The target is a DUF1344 domain-containing protein from Hyphomicrobiales, possibly a single domain of it. The site considered here is a surface of strands and their adjoining loops.

Target sequence: MKRLILSVLASLTMAAGAQAATLINKGEAAVTVVVTEDGQKNEVTAGAAETVQFCVAGCFVTLPNGERQALTGTETVEISGDSVLIR

The starting design is a helical minibinder of 66 residues that cannot be placed on the target with confidence.

Starting sequence: SEEEIEEAILKHIKAIPGIVPREKLQKMTNEMYDIASKIFEKNPGEEAEEIFSEVFEEKVEEYLNS

A model of the two together, with the target as the first chain:
Amino acid sequence: MKRLILSVLASLTMAAGAQAATLINKGEAAVTVVVTEDGQKNEVTAGAAETVQFCVAGCFVTLPNGERQALTGTETVEISGDSVLIR
Amino acid sequence: SEEEIEEAILKHIKAIPGIVPREKLQKMTNEMYDIASKIFEKNPGEEAEEIFSEVFEEKVEEYLNS
Repeated sequence: MKRLILSVLASLTMAAGAQAATLINKGEAAVTVVVTEDGQKNEVTAGAAETVQFCVAGCFVTLPNGERQALTGTETVEISGDSVLIR
Repeated sequence: SEEEIEEAILKHIKAIPGIVPREKLQKMTNEMYDIASKIFEKNPGEEAEEIFSEVFEEKVEEYLNS
């Protein structure tokens, strides 16, 4: 009984993953974006061909080209050289 | 400050019902950042949020209808 209950609780916790926006850097150079989330500013860096998750509860992001975007945590941001695609 | 401006914009964008086209959201975000900068420069943070809220609602309708 106790072991089964603990297993279910642990599984639910692992399955309760947050939504997050995804930063995909398809370029050869590392890119850094500035992310404002919950009133705190952080830097997120994606190396060449790296994919990172960020923006769990929504955020404001400043892209390397100076563009500012408001994200809700469901978007995918693809950076390819000087091109940015948000879907 | 920038964090206050960015948080205010995000708060109002998250309150928009439904899905906003990305291109319109990007243009709206850029314009609202400029407007918010002016509002927060002239007003205390608390008052600035109220003023920004009114301006934001007008701009959202403008972008959605254009």

Nothing here is measured in a lab: structures and outcomes alike are computed predictions.

## Mutant 1: positions 22 and 30

Applied to this binder, p.Arg22Leu and p.Asn30Ala are together predicted to be neutral for binding. Two polar side chains on helix 2 become nonpolar, but neither version has a reliable placement to interpret. The starting design remains the running best.

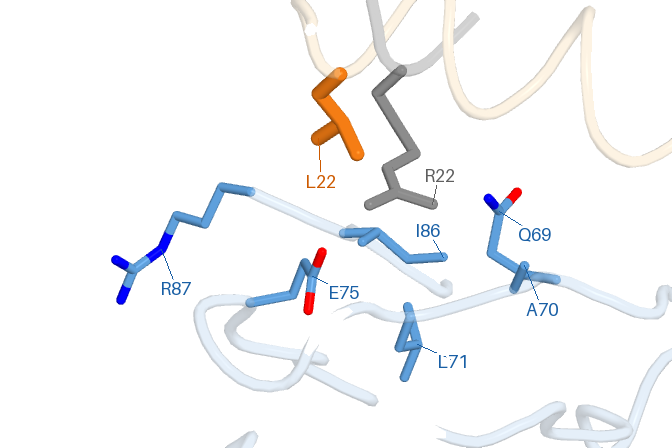
The p.Arg22Leu mutation, old side chain gray and new orange, with target residues including Gln69, Glu75 and Ile86 in blue. Throughout, dashed lines are the polar contacts of just the one model drawn; the text goes by what most predictions agree on, which may be fewer bonds.

## Mutant 2: positions 2 and 25

The binder bearing p.Glu2Arg and p.Leu25Trp is predicted to underperform the running best. One mutation reverses a charge on helix 1, and the other adds bulk to helix 2. With placement still uncertain, contacts cannot explain the decline, and both are dropped.

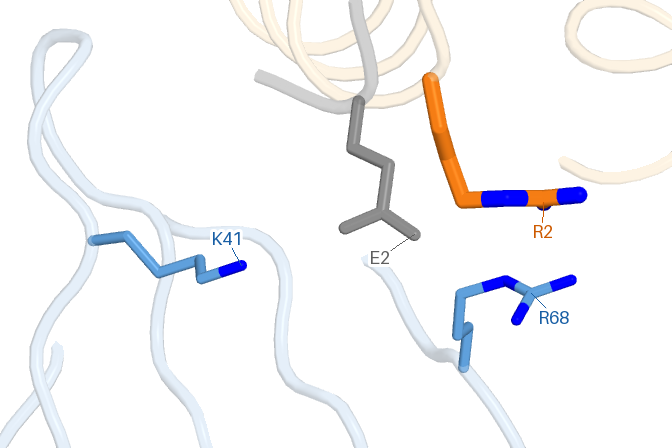
The p.Glu2Arg mutation with target Lys41 and Arg68.

## Mutant 3: positions 7, 9, 25 and 33

Modelling p.Glu7Tyr, p.Ile9Phe, p.Leu25Phe and p.Tyr33Asn suggests poorer binding. Helices 1 and 2 gain three aromatic rings and lose another, without settling on the target. No single mutation can be blamed, and none is kept.

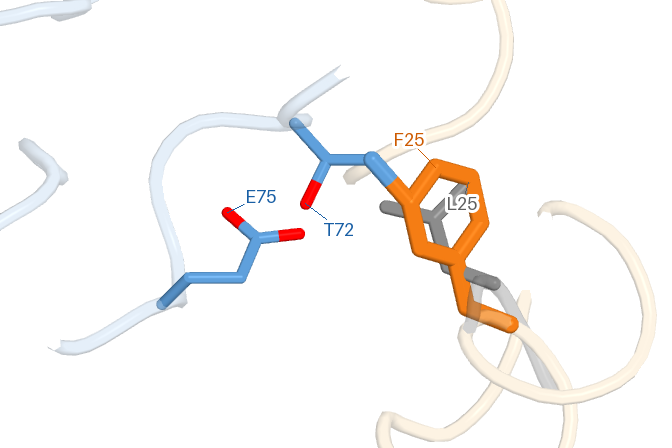
The p.Leu25Phe mutation with target Thr72 and Glu75, the old binder overlaid on the new pose.

## Mutant 4: position 7

On its own, p.Glu7Gln is predicted to be neutral for binding. Removing this helix 1 charge while preserving size leaves the binder's placement unresolved, so the starting design stays.

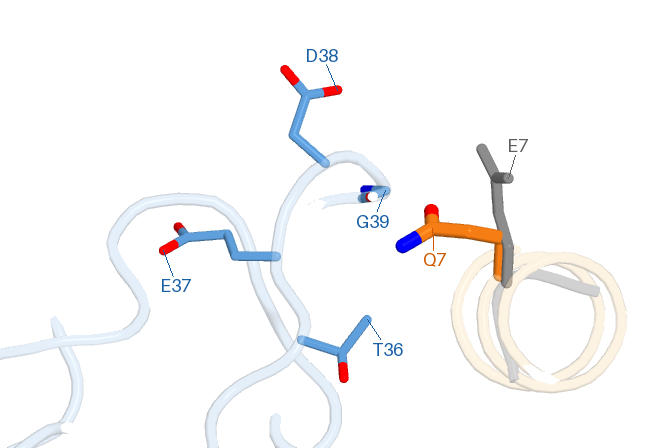
The p.Glu7Gln mutation with target Thr36 through Gly39, the old binder overlaid on the new pose.

## Mutant 5: positions 14 and 26

The binder bearing p.Lys14Leu and p.Gln26Thr is predicted to outperform the running best by a wide margin. A confident arrangement appears: Leu14 on helix 1 rests against target Thr72, while Thr26 on helix 2 touches target Glu67 and Gln69 and hydrogen bonds to the latter.

Shorter, less flexible side chains may let both helices lie closer to the target, although the two contributions are not separated. This mutant becomes the running best.

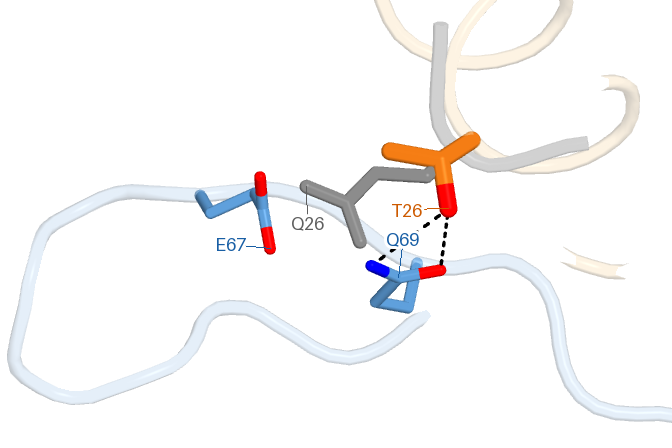
The p.Gln26Thr mutation with target Glu67 and Gln69.

## Mutant 6: positions 14 and 30

Modelling p.Leu14Val and p.Asn30Phe suggests much poorer binding, and the placement becomes uncertain. Valine may fall short of target Thr72, which leucine reaches. Phenylalanine's side chain cannot reproduce the hydrogen bond from binder Asn30 to the backbone of target Arg68. Either could matter, and neither is kept.

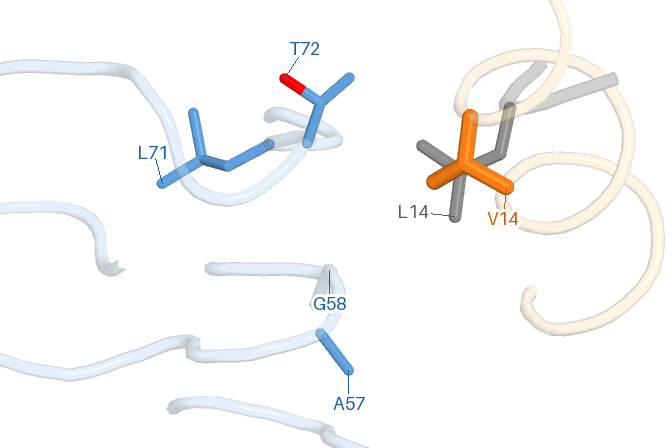
The p.Leu14Val mutation with target Ala57, Gly58, Leu71 and Thr72.

## Mutant 7: position 27

Applied to helix 2, p.Lys27Arg is predicted to be neutral for binding. The positive charge is preserved, and neither side chain makes lasting contact with the target. The running best retains lysine.

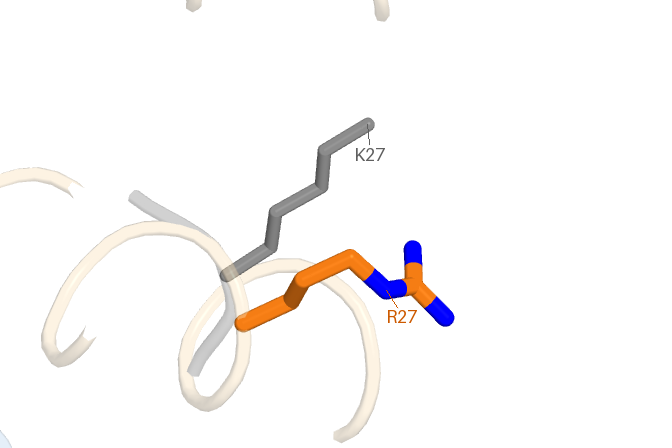
The p.Lys27Arg mutation, with no target residue near enough to draw.

## Mutant 8: positions 2, 3, 6 and 10

The binder bearing p.Glu2Gln, p.Glu3Asp, p.Glu6Tyr and p.Leu10Val is predicted to fall far below the running best. Before mutation, binder Glu2 and Glu6 form salt bridges with target Lys41, which binder Glu3 also touches. Binder Glu6 additionally hydrogen bonds to target Thr36, and binder Leu10 lies against target Cys59 and Ala70.

The mutant has no dependable placement, plausibly because helix 1 loses both charge pairing and hydrophobic reach. The set is discarded.

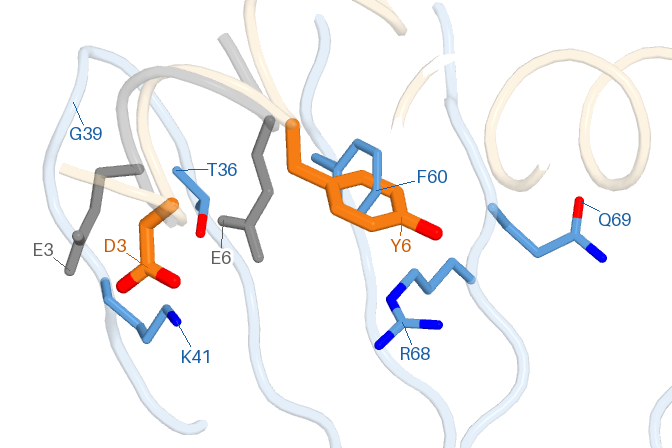
The p.Glu3Asp and p.Glu6Tyr mutations, overlaid on the earlier pose, with target Thr36, Lys41 and Phe60.

## Mutant 9: position 19

Modelling p.Ile19Gln suggests essentially unchanged binding. This binder loop position has no persistent target contact with either a hydrophobic or a polar side chain, which may explain its tolerance. The running best is unchanged.

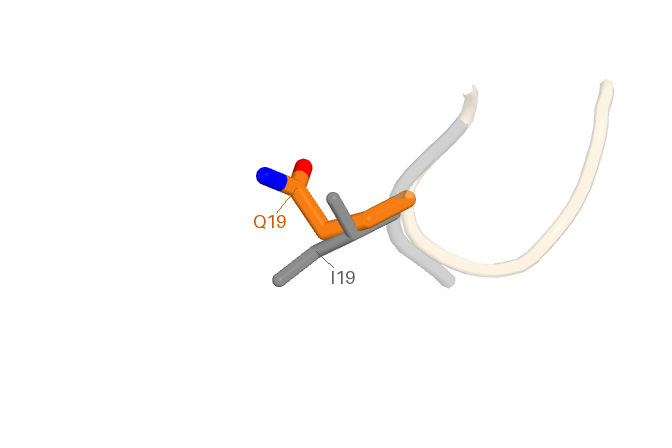
The p.Ile19Gln mutation, with no target residue in drawing range.

## Mutant 10: positions 2, 10, 14 and 33

Together, p.Glu2Asp, p.Leu10Ser, p.Leu14Ala and p.Tyr33Arg are predicted to be strongly detrimental to binding. The acid paired with target Lys41 shortens, and both interface leucines shrink. Binder Tyr33, which lies against target Phe60 and Arg68, becomes a cation that could repel that arginine. Lost packing may be why no clear arrangement survives, but the effects are entangled and all four are dropped.

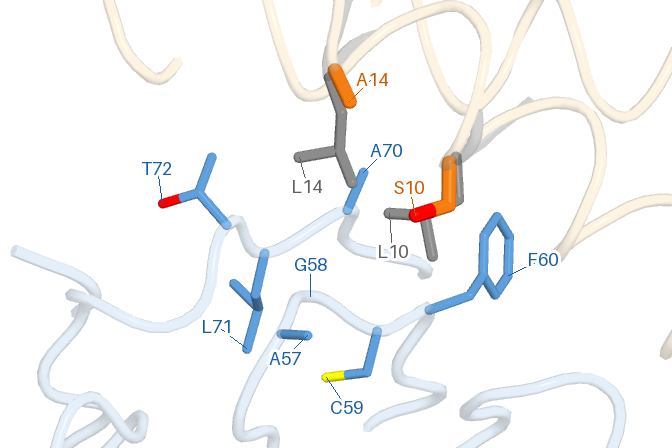
The p.Leu10Ser and p.Leu14Ala mutations, overlaid on the earlier pose, with target Cys59, Ala70 and Thr72.

## Mutant 11: positions 22 and 29

The binder bearing p.Arg22Ile and p.Thr29Trp is predicted to do far worse than the running best. Binder Arg22 forms a salt bridge with target Glu75 and hydrogen bonds to target Gln69 and the Ala70 backbone, none of which isoleucine's side chain can do. Tryptophan may also crowd the space binder Thr29 occupies against target Phe60, Arg68 and Gln69. The mutant lacks a reliable placement and is set aside.

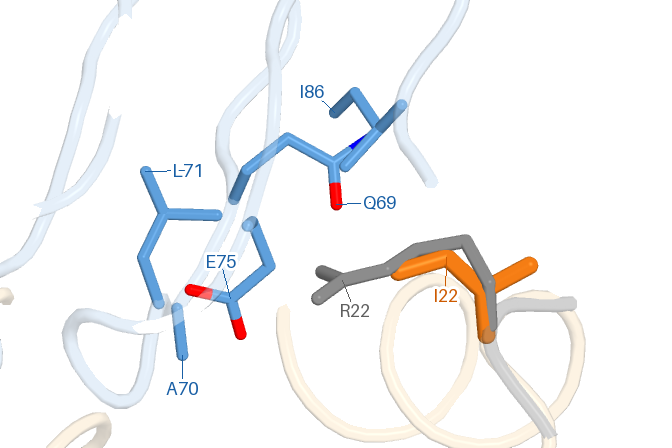
The p.Arg22Ile mutation, overlaid on the earlier pose, with target Gln69, Ala70 and Glu75.

## Mutant 12: position 14

Modelling p.Leu14Tyr suggests much poorer binding. Tyrosine preserves the contact with target Thr72, reaches target Gly58, and hydrogen bonds to the target backbone at Ala57 and Leu71. Elsewhere, however, binder Arg22 loses its hydrogen bond to target Gln69.

The larger ring may disturb the neighbouring helix's fit, though the contacts do not fully explain so large a decline. Extra local bonds need not improve a design, and leucine stays.

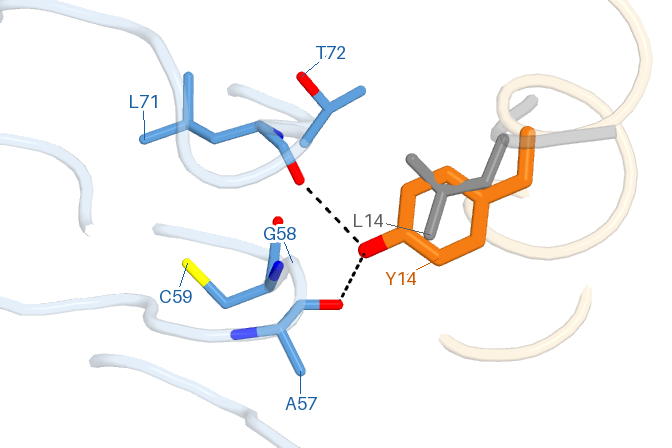
The p.Leu14Tyr mutation with target Ala57, Gly58, Leu71 and Thr72.

## Mutant 13: positions 3, 6, 29 and 30

In combination, p.Glu3Tyr, p.Glu6Val, p.Thr29Lys and p.Asn30Glu are predicted to be detrimental to binding. The binder adopts a different pose in which none of the new residues steadily touches the target. Losing the polar links from binder Glu6 to target Thr36 and Lys41, and from binder Asn30 to target Arg68, may contribute to the shift. The running best stands.

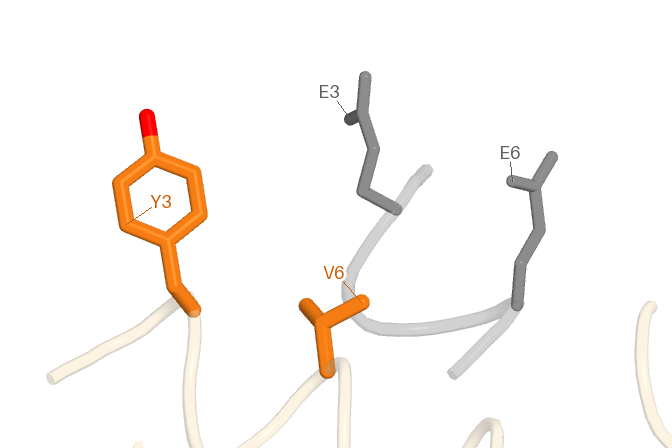
The p.Glu6Val and p.Glu3Tyr mutations, the old binder overlaid on the new pose, with no target residue near enough to draw.

## Mutant 14: position 22

The binder bearing p.Arg22Pro is predicted to underperform the running best. Proline still touches target Ile86 but gives up arginine's salt bridge and hydrogen bonds. The effects spread: binder Glu6 loses its salt bridge to target Lys41, and binder Leu10 and Thr26 lose packing against target Ala70 and Gln69, respectively. A new hydrogen bond from binder Thr29 to the target Ala70 backbone apparently cannot compensate, so arginine is retained.

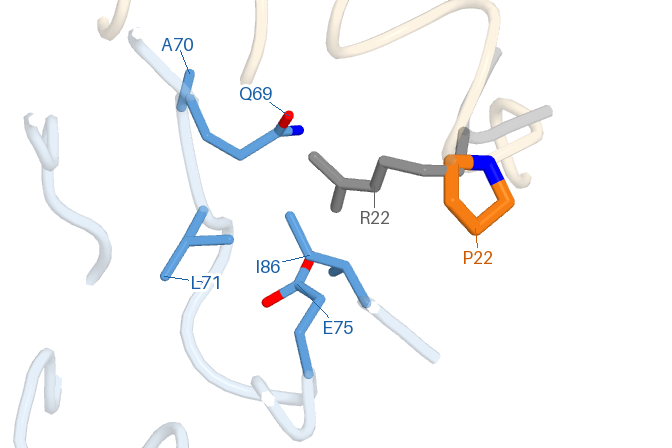
The p.Arg22Pro mutation with target Gln69, Ala70, Glu75 and Ile86.

## Mutant 15: positions 2 and 10

Modelling p.Glu2Trp and p.Leu10Ser suggests far poorer binding, with no trustworthy placement. Tryptophan cannot form the salt bridge to target Lys41, and small, polar serine seems ill suited to covering target Cys59 and Ala70. Neither is kept. Every mutant that shrinks binder Leu10 fares much worse, but each also alters binder Glu2, so the cause remains open.

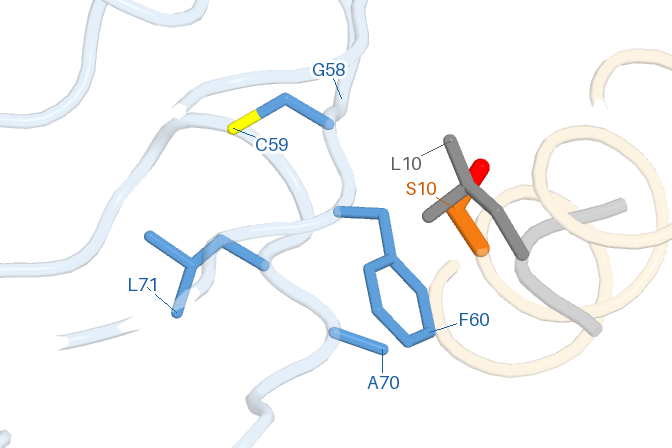
The p.Leu10Ser mutation, overlaid on the earlier pose, with target Cys59, Phe60 and Ala70.

## Mutant 16: positions 22 and 47

Applied together, p.Arg22Gln and p.Glu47Ile are predicted to be very detrimental to binding, leaving the placement unresolved. Glutamine lacks arginine's reach and its charge for pairing with target Glu75, making it the likelier cause. Binder Glu47 on helix 3 has no stable target contact, though replacing it could act indirectly. Both mutations are dropped.

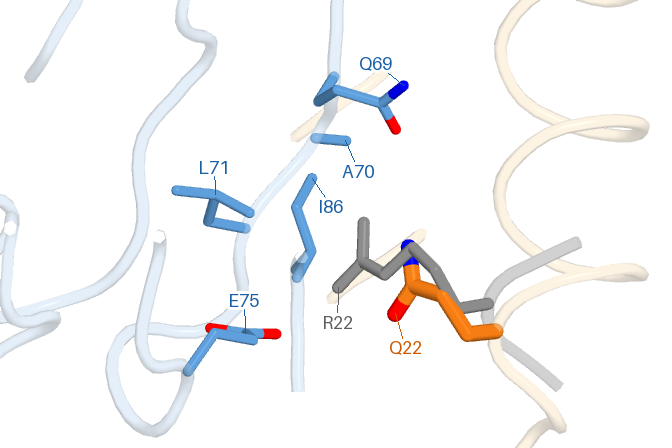
The p.Arg22Gln mutation with target Gln69, Ala70, Glu75 and Ile86.

## Mutant 17: positions 9, 19, 37 and 66

The binder bearing p.Ile9Val, p.Ile19Gln, p.Ser37Ala and p.Ser66Gln is predicted to outperform the running best. Val9 on helix 1 touches target Phe60, as isoleucine does, while the other three positions remain without steady target contacts. Binder Asp34, itself unchanged, gains a salt bridge with target Arg68.

The smaller valine or the helix-favoring alanine on helix 2 might adjust the fit, but neither is tested alone. All four mutations enter the running best.

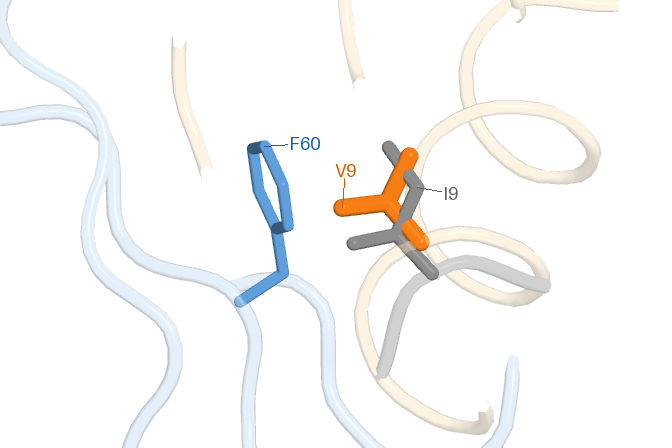
The p.Ile9Val mutation with target Phe60.

## Mutant 18: position 3

Modelling p.Glu3Val suggests much better binding. On helix 1, valine keeps the contact with target Lys41 and adds one with target Gly39, against which binder Glu7 stops packing. The replaced glutamate makes no salt bridge, so a compact nonpolar group may fit this loop edge better without sacrificing a charge pair. The mutation is carried forward.

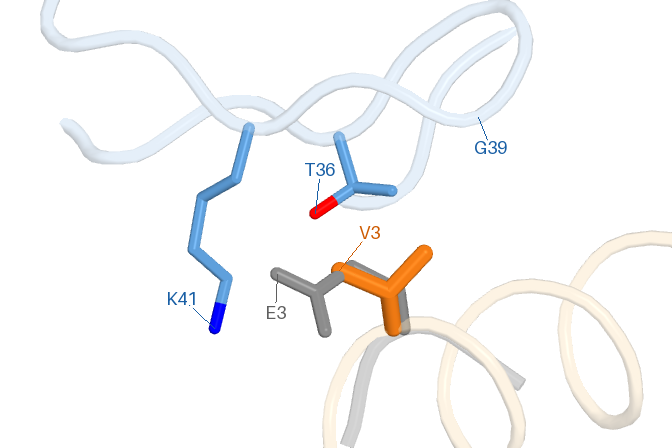
The p.Glu3Val mutation with target Thr36, Gly39 and Lys41.

## Mutant 19: positions 13, 14, 23 and 26

As a group, p.Ile13Met, p.Leu14Lys, p.Glu23Lys and p.Thr26Gln are predicted to be strongly detrimental to binding. Binder Met13 retains contact with target Ala70, and position 23 stays off the interface. Binder Lys14 trades packing against target Thr72 for a hydrogen bond to the target Ala57 backbone, while binder Gln26 hydrogen bonds to target Glu67 and Gln69.

Meanwhile, binder Arg22 loses its hydrogen bonds to target Gln69 and Ala70. Restoring the starting residues at positions 14 and 26 plausibly undoes their earlier benefit, though the other mutations may contribute. None is kept.

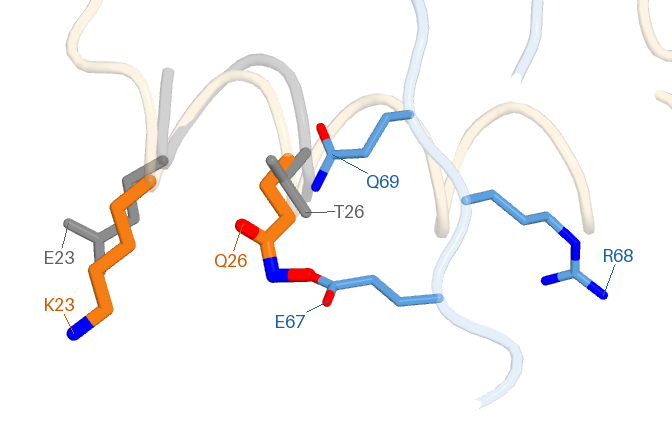
The p.Thr26Gln and p.Glu23Lys mutations with target Glu67, Arg68 and Gln69.

## The design and its interface

The overall best is mutant 18, with a confident modelled interface and far better predicted binding than the start. It carries p.Glu3Val, p.Ile9Val, p.Lys14Leu, p.Ile19Gln, p.Gln26Thr, p.Ser37Ala and p.Ser66Gln.

Final sequence: SEVEIEEAVLKHILAIPGQVPREKLTKMTNEMYDIAAKIFEKNPGEEAEEIFSEVFEEKVEEYLNQ

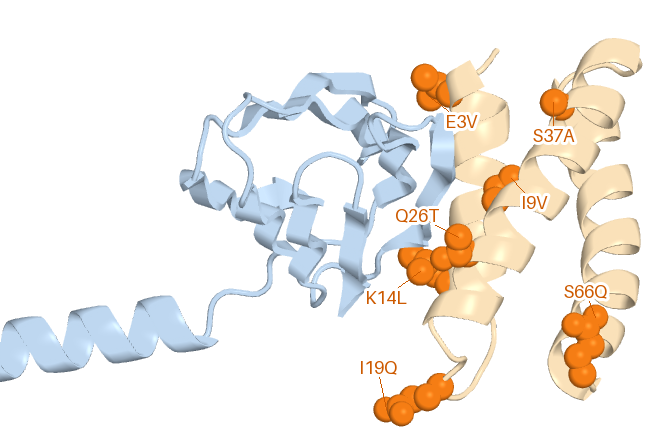
The whole final complex, target pale blue and binder pale orange, with side chains that differ from the start as orange spheres.

On binder helix 1, the predictions favor an aliphatic face: Val9, Leu10, Ile13 and Leu14 cover the target patch of Cys59, Phe60, Ala70 and Thr72. Binder Val3, beside target Gly39 and Lys41, is the only gain traced to a single mutation. Acids at binder positions 2 and 6 pair with target Lys41, and binder Glu7 hydrogen bonds to the target Gly39 backbone.

On helix 2, they favor a more polar face. Binder Arg22 links target Gln69, Ala70 and Glu75, and compact threonines at positions 26 and 29 sit against the target strand spanning Glu67 to Gln69. Binder Asn30, Tyr33 and Asp34 meet target Arg68 with a hydrogen bond, aromatic packing and a negative charge. Support for most of these comes from modelled contacts and grouped mutations.

The predictions tolerate the changes tried at binder positions 19 and 27, but argue against tyrosine at 14 and proline at 22. Less directly, they disfavor other replacements of binder Arg22, shrinking the leucines at 10 and 14, removing the acids at 2 and 6, and placing bulky rings at 29 or 30.